# A nanobody against a Paenibacillus DUF6385 domain-containing protein

The starting design was a nanobody seated on a strand and adjoining loop of a DUF6385 domain-containing protein from Paenibacillus. All structures and outcomes here were computed, and none was measured.

Target: MSKKTRHCLRKGRSCLPPRCKKNGESKKPCGSNRKPASPFFSEQVFADISTTDDFIALPPQDTSNKSVYSYAVVNKGSEPVLAQVEIGPNGRDYTIDVEEVVPTGATAVVVPARFQRFTRLLVRSLNVGKPTGVTVYFQSQRAR

Starting binder, numbered sequentially rather than by an antibody scheme: EVQLVESGGGLVQAGGSLRLSCVASGIILEDHQLAWYRQPPGNERDWVATIYRTTTIYADSVKGRFTVSRDNAKNTLYLQMNSLEPEDTATYYCWDDDSGIWGQGTLVTVSS

Folding the sequences together gives this model.
Amino acid sequence: MSKKTRHCLRKGRSCLPPRCKKNGESKKPCGSNRKPASPFFSEQVFADISTTDDFIALPPQDTSNKSVYSYAVVNKGSEPVLAQVEIGPNGRDYTIDVEEVVPTGATAVVVPARFQRFTRLLVRSLNVGKPTGVTVYFQSQRAR
Amino acid sequence: EVQLVESGGGLVQAGGSLRLSCVASGIILEDHQLAWYRQPPGNERDWVATIYRTTTIYADSVKGRFTVSRDNAKNTLYLQMNSLEPEDTATYYCWDDDSGIWGQGTLVTVSS
């Protein structure tokens, strides 16, 4: 079993934790500094979406407390899908930001190019009368 | 005035079933994209299911247990909830994406 090994290759920086300092006026114990919290990962999966000729909108995502996020569109169906990212300030009013065709057998990662508080993914059949089945992932990390 | 009004919530034991209804007035829901959301006590509103024409999409946590449907003649959206779990306790809201309107909510409490 391979271990993940971290190497510190950056010049002038130590990967060691900060050394404890004793302060004549402080009673802080060694190691009392708050450690950074790990990023909180979230995932929402929209499995087995059957497309139609009109866009179906997935639920909006509130990105106000997320540091990174993206959509993945997995098209294991038999026809291409058109994926569209909308962005907007309030969860009701949107503009189209990014659009991508996802061919049969492909996975596309789609991310809003411009930031607004709310984003949502919409999907439809690329070709009229040619539905496909897709699975969409929304993955994100919260800011601390 | 345009309104969505949910009903059918209540207290039910785990493993039980409930059927929620969302009746629209002042708008016609046919061909609209409709959804159910829920807000557990002290938590954010979570998406449950979407219906648009014949396509339905479910949150993983409810897939296989919940069924969304629509009766256009009654201008009503439904949520059939089976095999209920305590984690399903929430206020349930219907949402009309086309008009941007929420219902007022109906409380579902699932006891163990």

Binder residues Q33 in CDR1 and T50, Y52, T55 and I57 in CDR2 surrounded target I56, while Y37 and W47 in the binder's framework covered target P59. Binder Q33, T55 and K63 hydrogen-bonded to the target backbone, and binder R53, K63 and D97 formed salt bridges with target D54, D48 and R120, respectively.

## Step 1: R53P+D97Y

Binder R53 and D97 had paired with target D54 and R120. Predicted binding was far weaker, so the starting design stayed. No reliable pose emerged. Both salt bridges were sacrificed, and proline may also have distorted CDR2.

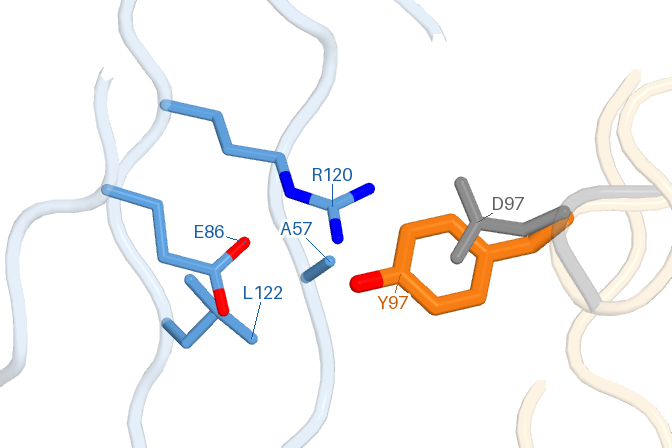
D97Y overlaid on the earlier pose, with the old side chain gray, the new one orange, and target A57, E86, R120 and L122 blue. Here and below, any dashes link polar atoms that lie close in one sampled model; the text follows the consensus of the predictions, so the two can differ.

## Step 2: R53K+G100Q

Binder R53 had bridged to target D54, and G100 in CDR3 had grazed target R92. The variant ranked higher and became the running best. Lysine kept the salt bridge and glutamine rested against R92. That added contact may have helped, though the two changes were not separated.

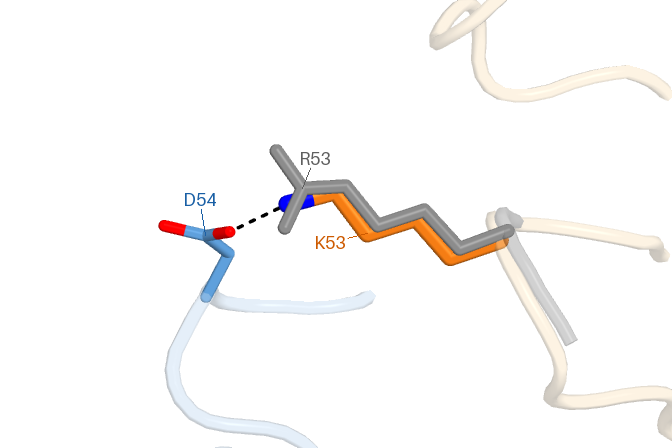
R53K beside target D54.

## Step 3: Y52S+I57F

Binder Y52 had lain against target D54, F55 and I56, and binder I57 against target I49 and I56. This pair ranked far worse and was dropped. S52 hardly reached I56, while F57 met target F46, I56, L58 and P59 in a shifted pose. Despite other new contacts, the binder lost K53's salt bridge and T55's backbone hydrogen bond, suggesting that CDR2 had been unseated.

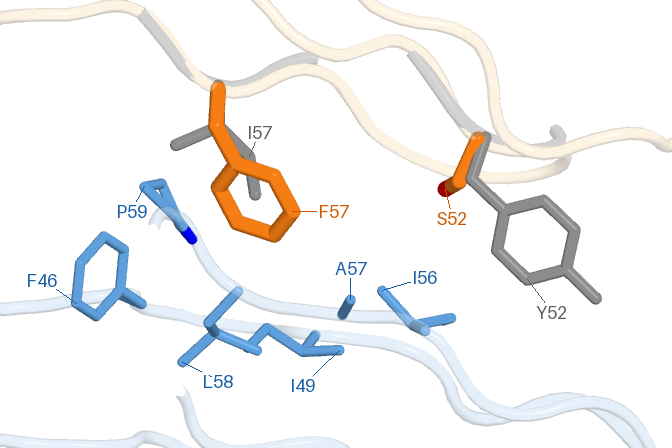
Y52S+I57F near target F46, I49, I56 and P59, with the old binder overlaid on the new pose.

## Step 4: Y52F+D97H

Binder Y52 had covered target D54 through I56, and binder D97 had paired with target R120. Predicted binding was stronger, and both changes joined the running best. F52 still touched D54 and I56, H97 only brushed target A57 and R120, and binder K53 gained contact with target T52. Binder K63 lost its backbone hydrogen bond and Q100 drew back from target R92. These contacts did not readily explain the gain, but the R120 salt bridge appeared dispensable.

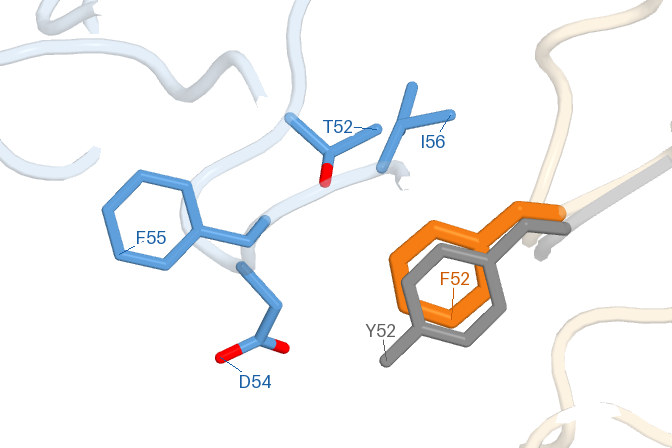
Y52F beside target T52, D54, F55 and I56.

## Step 5: F52L+K53R

Binder F52 had rested on target D54 and I56, and binder K53 had engaged target T52 and D54. The result was expected to be a far weaker binder and was discarded. It could not be placed reliably. Since the starting design had accommodated arginine, losing the flat aromatic ring was the likelier cause.

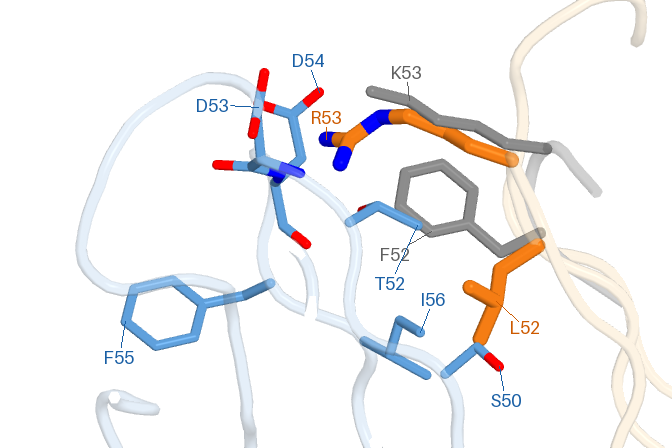
F52L+K53R overlaid on the earlier pose near target T52, D54 and I56.

## Step 6: Q33L+T55Y

Binder Q33 and T55 had flanked target I56 and hydrogen-bonded to the backbone of target A57 and S50, respectively. The variant ranked far lower and was set aside. Its pose was uncertain. Leucine's side chain cannot hydrogen-bond, and tyrosine was perhaps too bulky for threonine's place.

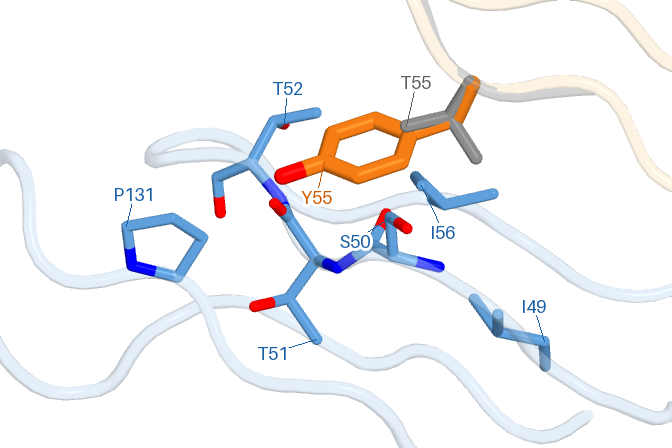
T55Y overlaid on the earlier pose near target S50, T52 and I56.

## Step 7: F52Y+H97Y

Binder F52 had contacted target D54 and I56, while H97 had skimmed target A57 and R120. Predicted binding was about the same, and the running best stood. Y52 added a hydrogen bond to D54 and Y97 one to R120, while binder K53 left target T52. The new bonds may have merely replaced bonds to water.

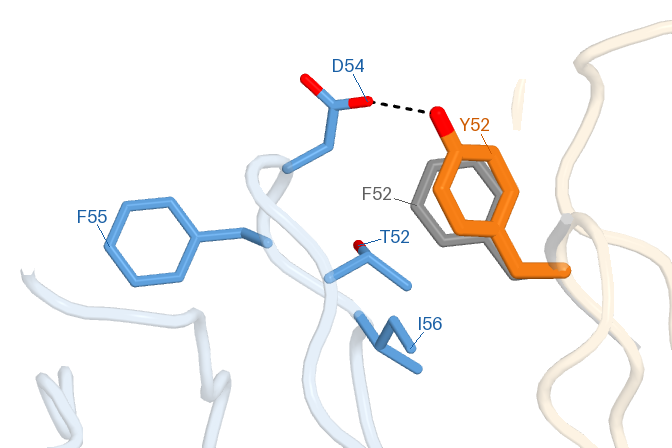
F52Y with target T52, D54, F55 and I56.

## Step 8: F52Y+Q100W

Binder F52 had sat on target D54 and I56, and Q100 at the edge of target R92. The ranking hardly moved, and neither change was kept. Y52 again hydrogen-bonded to D54, and tryptophan lay against R92. Extra contact there seemed to offer little.

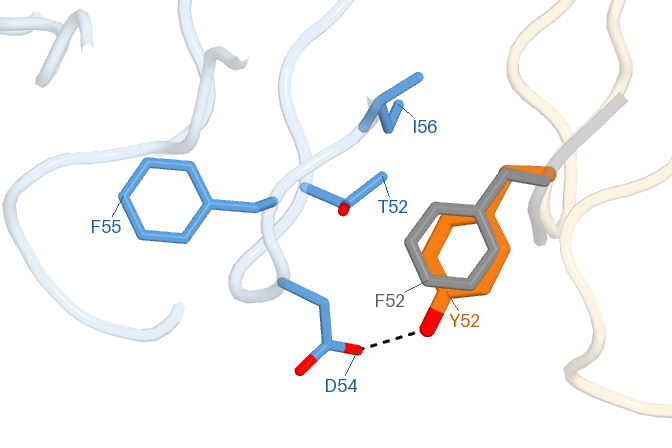
F52Y next to target T52, D54, F55 and I56.

## Step 9: T55G+I57V

Binder T55 had held target S50 and I56, and binder I57 had touched target I49. The changes were predicted to destabilize the complex greatly and were dropped. No dependable pose was found. Glycine removed the hydrogen-bonding hydroxyl and may have loosened CDR2, while valine offered less nonpolar reach.

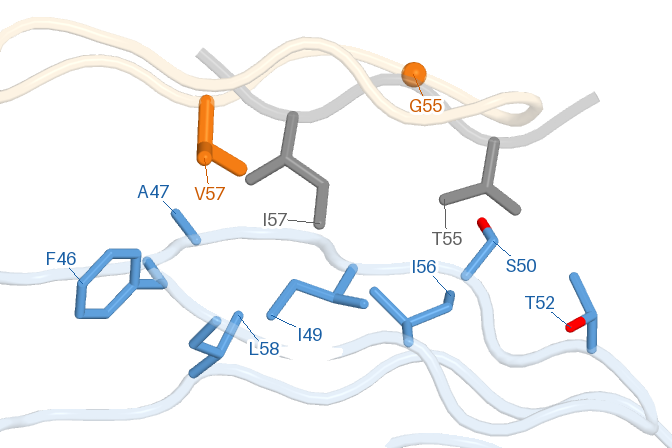
T55G+I57V near target I49, S50 and I56.

## Step 10: F52A+T55I

Binder F52 had covered target D54 and I56, and T55 had bonded to the backbone of target S50. This variant ranked far below the running best. A52 retained only I56, and I55 touched S50 without a hydrogen bond. Losing the ring, the hydroxyl or both probably accounted for the drop.

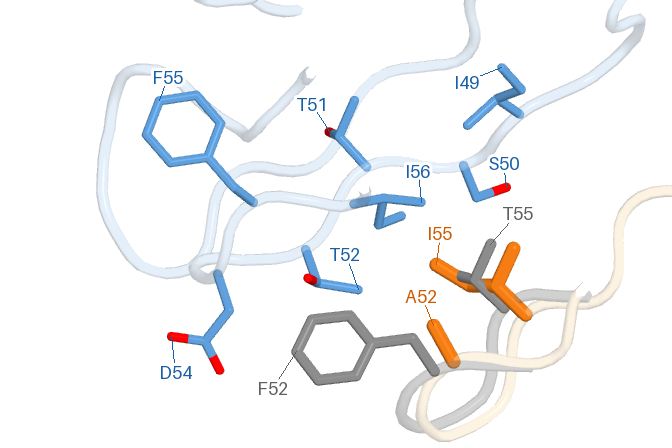
F52A+T55I near target S50, D54 and I56.

## Step 11: K53Q+Q100E

Binder K53 had formed a salt bridge with target D54, and Q100 had just reached target R92. Predicted binding was weaker, so neither change stayed. Q53 made a neutral hydrogen bond to D54, and E100 formed no salt bridge with R92. The result was consistent with D54 preferring a positive partner.

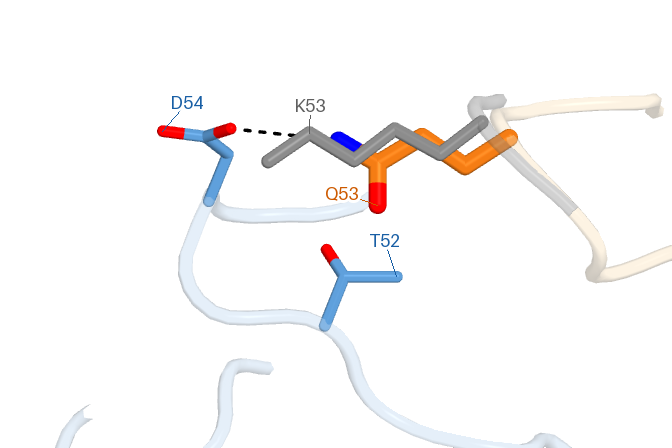
K53Q beside target T52 and D54.

## Step 12: Q33F+H97W

Binder Q33 had touched target I56 and bonded to the backbone of target A57, which binder H97 grazed along with target R120. The pair ranked far worse and was discarded. Its placement was unresolved. Phenylalanine could not supply the hydrogen bond, and two large rings may have crowded A57.

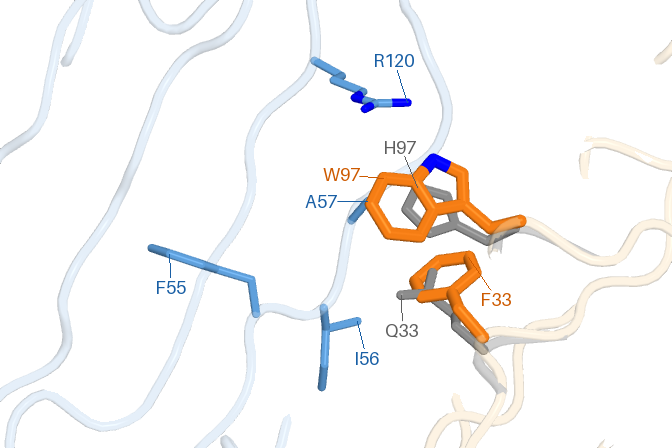
Q33F+H97W overlaid on the earlier pose near target I56, A57 and R120.

## Step 13: F52W+T55A

Binder F52 had leaned on target D54 and I56, and T55 on target S50 and I56. Predicted binding was far weaker than for the running best. W52 kept both contacts and bonded to the backbone of target F55, but binder A55 made only glancing contacts. Gains elsewhere apparently could not offset the missing S50 hydrogen bond, although tryptophan's bulk may have contributed.

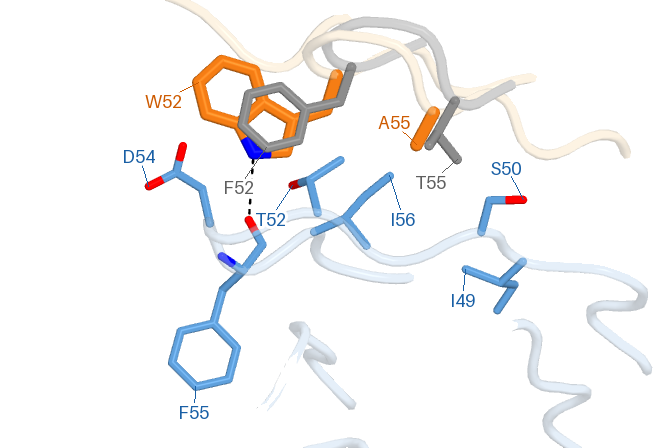
F52W+T55A near target S50, D54, F55 and I56.

## Step 14: F52Y+T55R

Binder F52 had met target D54 and I56, while T55 had hydrogen-bonded to target S50. The variant ranked lower and was not kept. R55 bonded to target S50 and T51, and Y52 to D54, but the pose shifted. Because F52Y had appeared in two neutral steps, accommodating the long arginine was the more plausible cost.

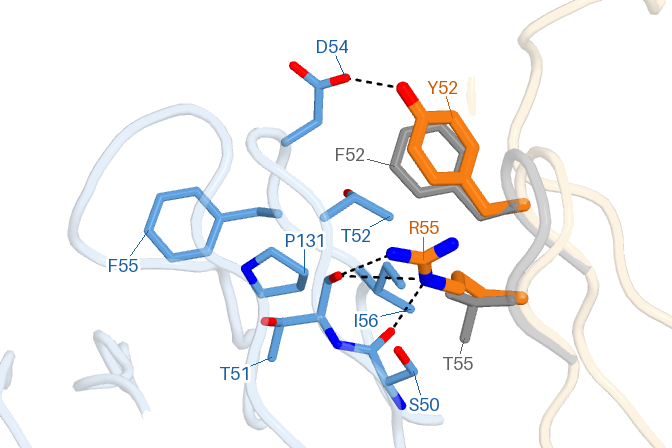
F52Y+T55R near target S50, T51, T52 and D54.

## Step 15: L29V+H97N

Binder L29 in CDR1 had no persistent target contact, and H97 had lightly touched target A57 and R120. The result was expected to be a weaker binder, leaving the running best unchanged. V29 stayed off the target, N97 hydrogen-bonded to R120, and binder Q100 settled against target R92. The contacts did not explain the loss.

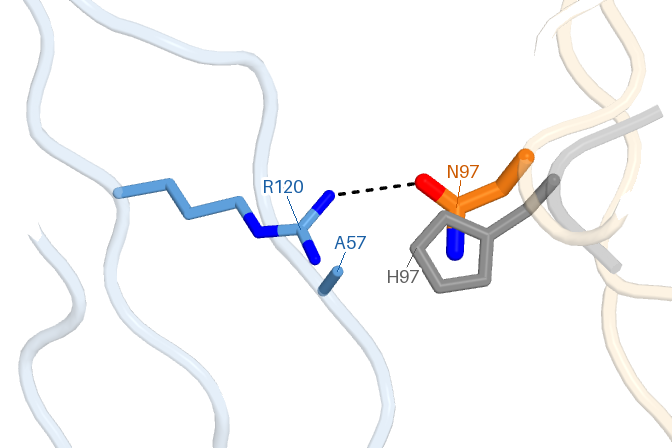
H97N beside target A57 and R120.

## Step 16: F52D+T55P

Binder F52 and T55 had flanked target I56, also contacting target D54 and S50, respectively. The changes were predicted to destabilize the complex severely and were dropped. No trustworthy pose remained. Aspartate may have repelled D54, while proline lacked the hydroxyl and could have bent CDR2.

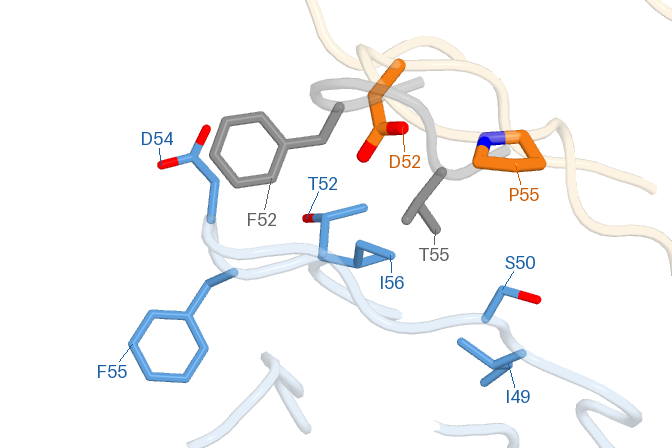
F52D+T55P overlaid on the earlier pose near target S50, D54 and I56.

## The final design

The best design overall came from step 4 and carried Y52F+R53K+D97H+G100Q. It ranked far better than the start, and its interface was predicted with confidence.

Final binder: EVQLVESGGGLVQAGGSLRLSCVASGIILEDHQLAWYRQPPGNERDWVATIFKTTTIYADSVKGRFTVSRDNAKNTLYLQMNSLEPEDTATYYCWDHDSQIWGQGTLVTVSS

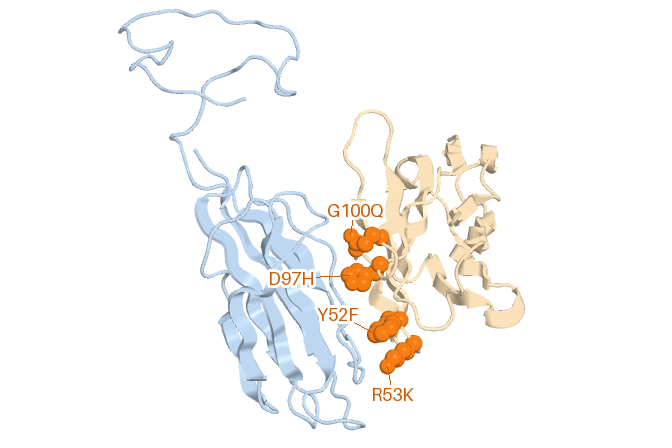
The final complex, with the target pale blue, the binder pale orange and side chains differing from the start as orange spheres.

## What this target wants

The predictions favored a binder that enclosed target I56 and hydrogen-bonded to the nearby backbone. In CDR2, that meant phenylalanine or tyrosine at 52, a positive side chain such as lysine at 53 facing target D54, a compact threonine at 55 for target S50, and isoleucine at 57 against target I49. They also favored keeping binder Q33 for the backbone of target A57. Because changes came in pairs, these preferences were inferred. Binder W47, against target F46 and P59, and binder K63, paired with target D48, completed the interface but were never varied.

Binder positions 97 and 100 accepted larger aromatics in some combinations, without predicted gain. The predictions argued against removing the ring at 52, the charge at 53 or the hydrogen bonds from 33 and 55, and against proline at 53 or 55. Added contacts did not rescue variants that disturbed this arrangement.